Side-chain swaps in a minibinder for methionine--tRNA ligase

The target is the tRNA-binding domain of methionine--tRNA ligase from Bdellovibrio bacteriovorus.

Target sequence: DFDKVDLRIGQVIEAEEIKEADKLLRLKIDIGEGQIRQIISGIKAAYKPEQLVGRKVLVCVNLKPRKMKFGMSEGMVLAAGTGGSDLFVLSADDGAQVGQRVK

Starting binder: SPGLTGEERAELRQQIRDFQAFAQEFIEALRALIRRIKRDYRDLKRAVRSGEQDTDEGLRELRDLARLYRNMKIFLPAFKQEFRIDLEELQGM

Backbone model:
């Protein structure tokens, strides 16, 4: 059942604000094996880019890419909380391996 | 929005439908997993109490199932929130 959802450990290699968007950041995330995904994520109210670069995060990678106003979004970063500024990106320890699938 | 051709609007509407269908399947899969975790926990607890399952192994597995259940209860609303945000951005194009 959980196998229908592909969650991987990715490492944020770039993060930037999207000036024209109230809620969105643009992320580049290494999901292993040379695969870099661009992901548009709604965590701007809770996170600045510098808090994210280098961080190992949980990424859903089996979404069909979405052509959004500000670019393609090729996955989804998981965050807990109730929304707005009450969001906590779900992170992996430094020992976790980039590209590892979460079971 | 003004500036999208008829073809571009059709592509956007298909993209929205695909995303909504994926989100619905994803949420349904998570809800089913949560129900399975609850059932497995109950069955294992019974097996430990009856002696059918070794106590030490059973208690360890019960702790693991409880942790998984708590994590899924956190993940489900997080996924719903992220899906809603992305959907709203697509619909506003």
């Amino acid at each position: 059942d959980f196998d229908k959802v592909d969650l991987r450990i990715g490492q944020v290699i770039e993060a930037e604000e999207i000036k024209e968007a109230d809620k969105l950041l643009r992320l580049k995330i290494d999901i292993g094996e040379g695969q870099i995904r661009q992901i548009i994520s709604g965590i701007k109210a809770a996170y600045k880019p510098e808090q994210l670069v280098g961080r190992k995060v949980l990424v859903c990678v089996n979404l069909k890419p979405r052509k959004m106003k500000f670019g393609m979004s090729e996955g989804m970063v998981l965050a807990a909380g109730t929304g707005g500024s009450d969001l906590f990106v779900l992170s992996a320890d430094d020992g976790a391996q980039v590209g590892q699938r979460v079971k | 929005s003004p500036g999208l051709t008829g073809e571009e609007r059709a592509e956007l509407r298909q993209q929205i439908r695909d995303f909504q269908a994926f989100a619905q399947e994803f949420i349904e899969a998570l809800r089913a997993l949560i129900r399975r975790i609850k059932r497995d926990y109950r069955d294992l607890k019974r097996a430990v109490r009856s002696g059918e399952q070794d106590t030490d192994e059973g208690l360890r597995e019960l702790r693991d199932l409880a942790r998984l259940y708590r994590n899924m209860k956190i993940f489900l609303p997080a996924f719903k929130q992220e899906f809603r945000i992305d959907l709203e951005e697509l619909q506003g194009m």

All structures and binding effects here are computed predictions that have not been tested by experiment.

What does E82->N do in the binder's second helix, where the glutamate rests against target M76? The modelled interface improves greatly, making this the running best. N82 keeps that contact, adds target L78 and hydrogen-bonds to the backbone of target A79. A short, neutral amide probably suits this largely nonpolar strand better than a charge does.

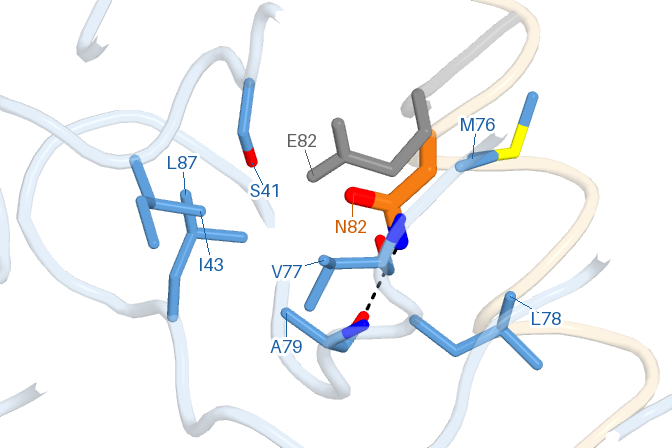
E82->N near target M76, L78 and A79, with the old side chain gray, the new one orange and target residues blue. These views use one predicted model apiece and draw its polar contacts as dashes; the discussion ignores those that don't recur across predictions.

How about A78->I, where the binder's alanine grazes target L78, A79, A80 and L90? This trial ranks far lower. The binder can no longer be placed reliably, perhaps because a branched side chain needs more room than the site offers.

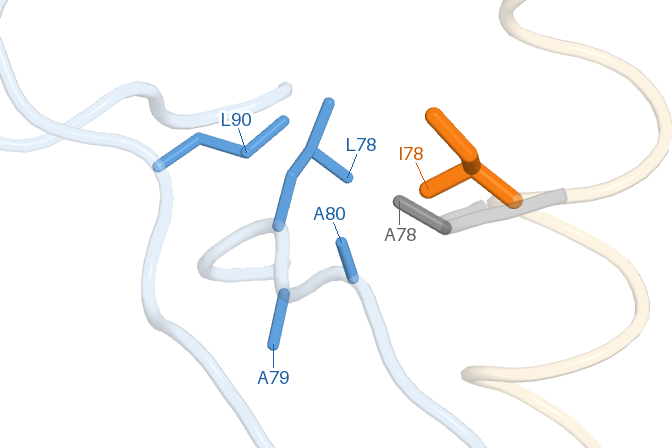
A78->I beside target L78, A79, A80 and L90.

What follows E25->W in the first helix, where glutamate forms a salt bridge with target K4? The swap is predicted to impair binding severely. Tryptophan lies against K4 but cannot pair with its charge, which likely explains the loss.

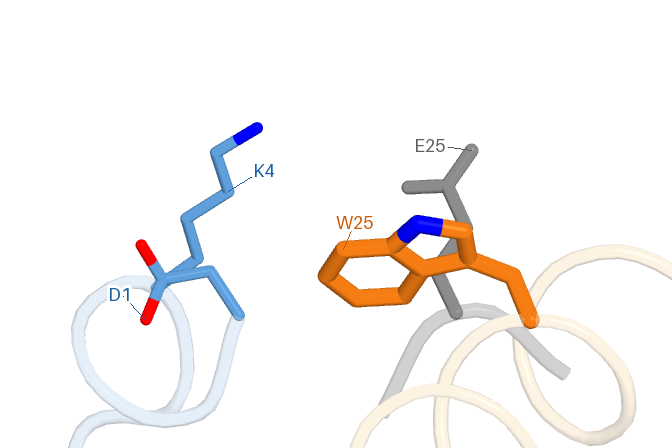
E25->W with target D1 and K4.

What if F79->Q, Q81->H and E89->A come together? Binder F79 touches target M76, binder Q81 skims the target's G81 to G83 loop and L87, and binder E89 meets target L24 and M68. The modelled interface deteriorates sharply. The glutamine hydrogen-bonds to the backbone of target A79, the histidine meets target G83, and the alanine keeps both neighbors. Losing the aromatic ring may be costly, but the trial cannot separate the swaps.

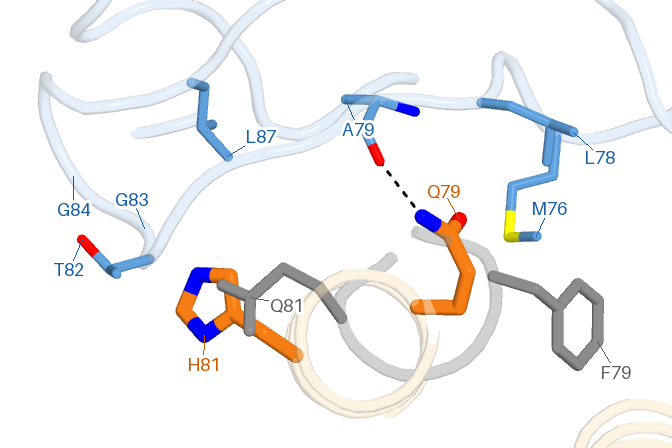
Q81->H and F79->Q near target M76, A79 and G83.

How does A29->D fare, at a first-helix alanine that brushes target D1, K4 and V5? It ranks much lower. Aspartate only grazes target K4, forming no salt bridge, while binder F19 loses target L63 and M76. The added charge may unsettle the helix's fit.

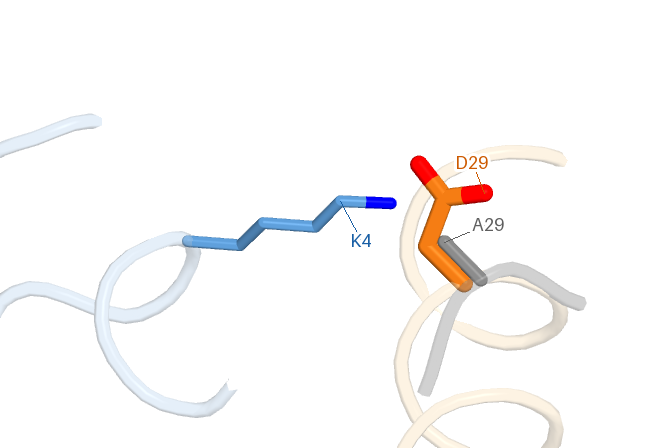
A29->D near target K4, with the old binder laid onto the new pose.

What comes of combining F26->Y, F75->L and N82->Y? Binder F26 contacts target K4, V5, L7 and C60, binder F75 contacts target L7, L58 and L90, and binder N82 holds its backbone hydrogen bond. The combination ranks far lower and yields no dependable bound structure. Tyrosine might be too large to replace the asparagine, though any of the swaps could be responsible.

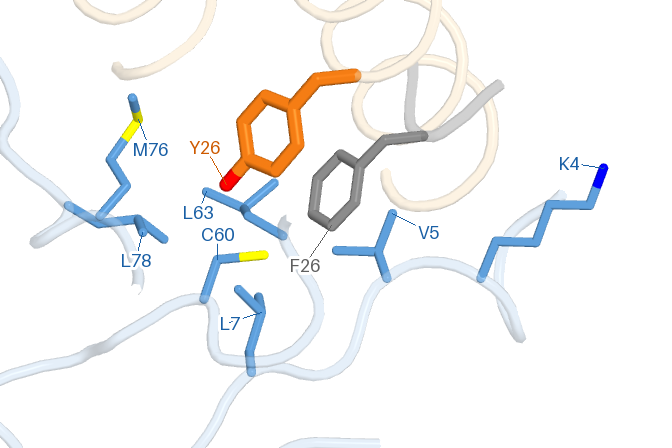
F26->Y among target K4, V5, L7 and C60.

And A29->K, at the alanine lying lightly against target D1, K4 and V5? This is predicted to diminish binding greatly. Lysine makes only glancing contact with target K4, so the contacts explain little. Since both charges fare badly, a small, neutral residue seems preferable here.

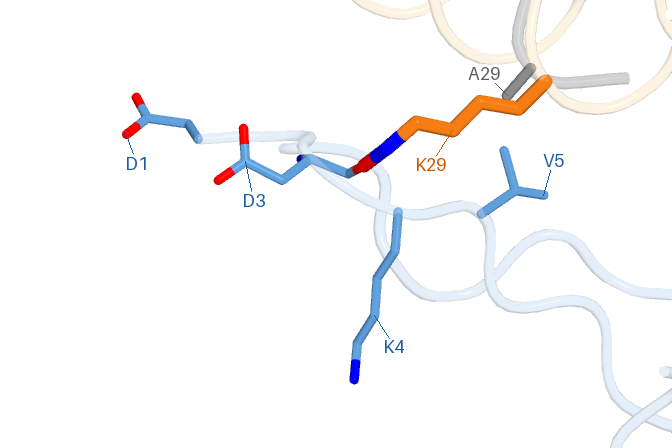
A29->K with target D1, D3, K4 and V5.

What happens with F26->D, where the ring sits against target K4, V5, L7 and C60? The variant ranks far below the running best. No trustworthy placement emerges, plausibly because a short, charged side chain cannot cover this mostly hydrophobic patch.

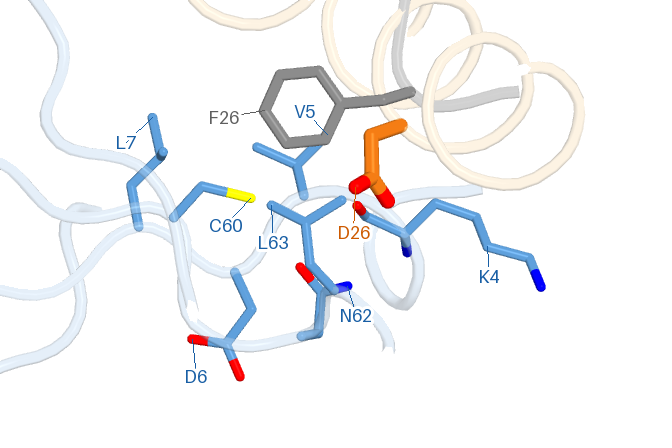
F26->D near target V5, L7 and C60, with the variant laid onto the earlier design's pose.

How does the target take F75->W, at a ring touching its L7, L58 and L90? The modelled interface deteriorates markedly. Tryptophan trades target L90 for L78 and V102, while binder F26 loses target L7 and binder I74 loses target L90. The larger ring may be displacing its neighbors.

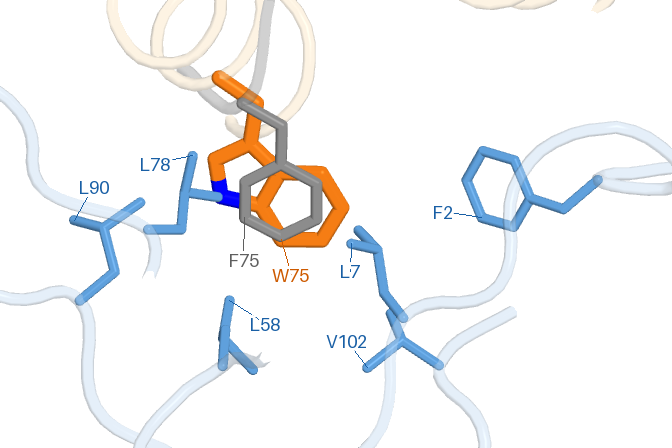
F75->W among target L7, L58, L78, L90 and V102.

What is the effect of F22->Y, where the binder's phenylalanine meets target C60, N62 and L63? The swap is predicted to impair binding strongly. Tyrosine contacts target L63 and K64, and binder D18 loses its salt bridge to that lysine. Accommodating the hydroxyl at the ring's tip may disturb the first helix.

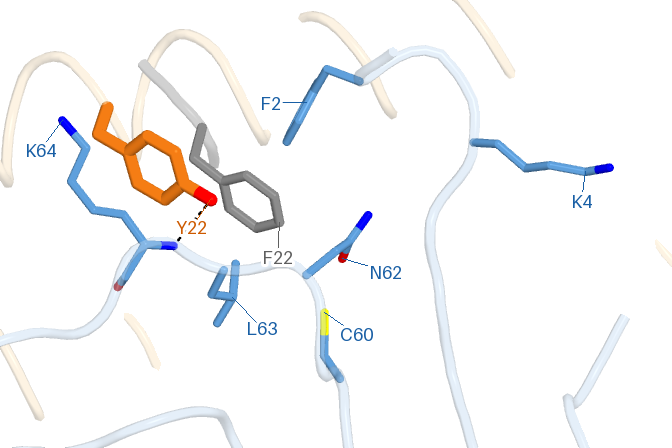
F22->Y beside target C60, N62, L63 and K64.

Where does Q81->L land, given that the glutamine only skims target G81, T82, G83 and L87? It ranks higher and joins N82 in the running best. Leucine settles against target G81, T82 and L87, probably turning a loose polar contact into useful nonpolar packing.

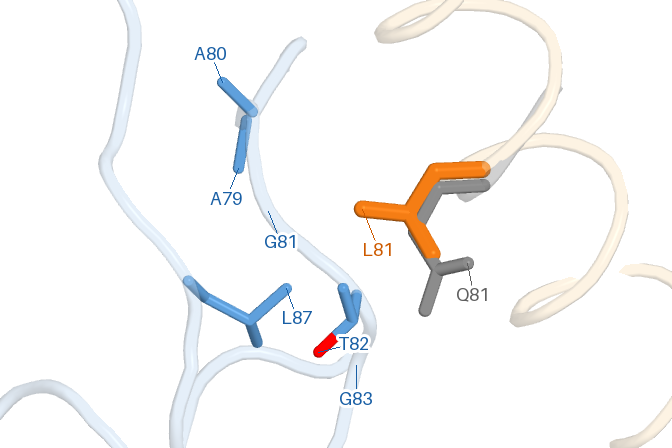
Q81->L with target G81, T82, G83 and L87.

What about F26->M, with the ring now touching target V5, L7 and C60? The modelled interface deteriorates. Of those partners, methionine keeps only V5, suggesting that a flexible hydrophobic chain covers the patch less well than a broad ring.

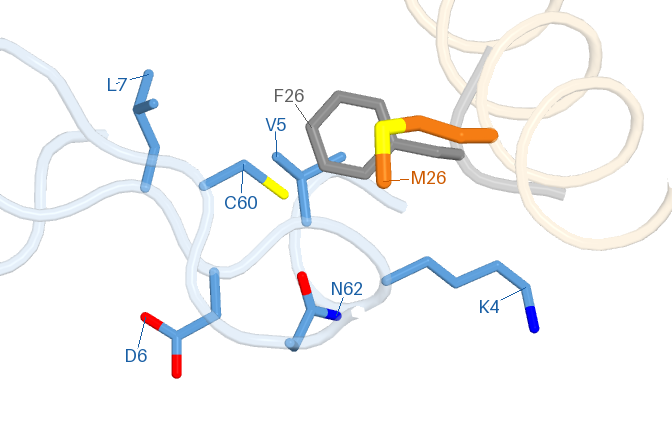
F26->M near target V5, L7 and C60.

How does E89->W play out, where the binder's glutamate lies against target L24 and M68? It is predicted to diminish binding substantially. Tryptophan retains L24 but loses M68, perhaps because the rigid ring fits poorly against the pair.

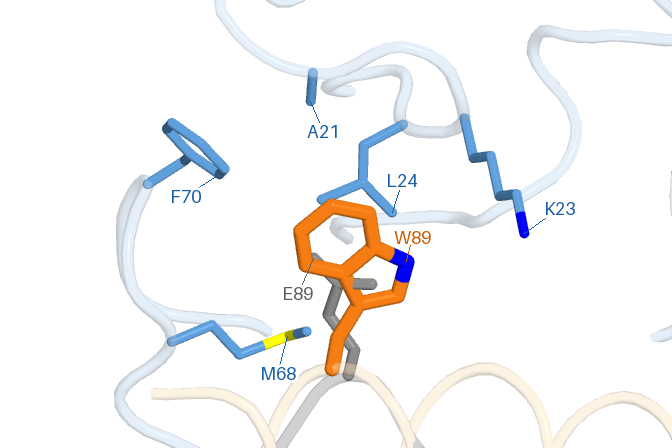
E89->W beside target K23, L24 and M68.

What does L90->D change, at a binder leucine just within reach of target R66, K67 and M68? The trial ranks much lower. Aspartate gains a salt bridge to target R66, but binder Q15 loses its hydrogen bond to target K67, and binder D18 its bridge to target K64. The new pairing seems to come at the expense of established ones.

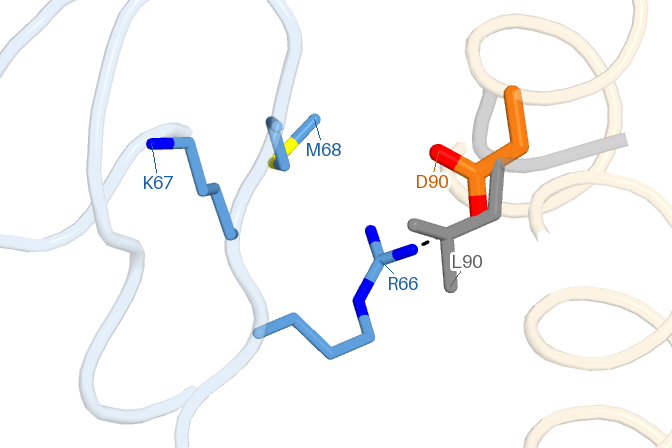
L90->D with target R66, K67 and M68.

What results from N82->E, where asparagine touches target M76, L78 and A79 and bonds to the A79 backbone? The variant ranks far lower, with no reliable binding arrangement. This agrees with the first trial, and a likely reason is that a charged glutamate side chain cannot donate a hydrogen bond as asparagine can.

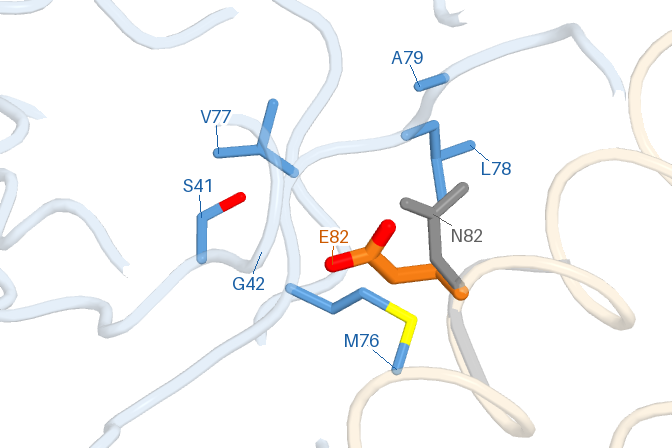
N82->E near target M76, L78 and A79.

How do F22->Q, L33->R and F75->V work together? Binder F22 touches target C60, N62 and L63, binder L33 has no consistent partner, and binder F75 meets target L7, L58, L90 and V102. The set is predicted to improve binding and becomes the running best. The glutamine keeps target L63 and hydrogen-bonds to the backbone of target N62 and K64. The arginine forms a salt bridge with target D3, while the valine only brushes its hydrophobic surroundings. The polar gains may outweigh the lighter packing, but no swap can be credited alone.

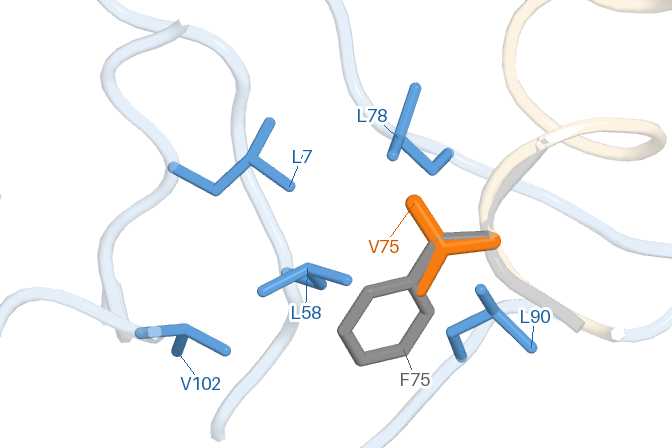
F75->V among target L7, L58, L78 and L90.

That design is the best overall. It carries E82->N, Q81->L, F22->Q, L33->R and F75->V, has a confidently modelled interface and ranks far above the start.

Final binder: SPGLTGEERAELRQQIRDFQAQAQEFIEALRARIRRIKRDYRDLKRAVRSGEQDTDEGLRELRDLARLYRNMKIVLPAFKLNFRIDLEELQGM

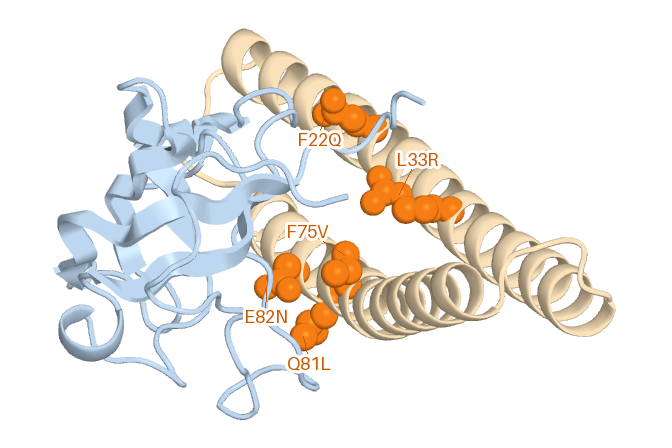
The final complex, with the target pale blue, the binder pale orange and side chains that differ from the start as orange spheres.

For this target, the predictions favor hydrophobic packing combined with well-placed polar groups. The clearest preference is asparagine at binder position 82, bonded to the backbone of target A79. Phenylalanine at binder 26 suits the patch around target V5 and C60, and leucine at binder 81 suits the loop at target G81 and T82. The binder's F19 and F79 add aromatic contacts, though neither is tested alone.

Around that packing, the models pair binder D18, E25 and D86 with target K64, K4 and R66, respectively, and bond binder Q15 to the backbone of target K67. The binder's Q22, R33 and V75 are supported only as a set.

The predictions also favor keeping alanine at binder positions 29 and 78. They argue against tryptophan at 25, 75 or 89, tyrosine at 22, and acidic residues at 26, 82 or 90, even where such a swap picks up a new contact.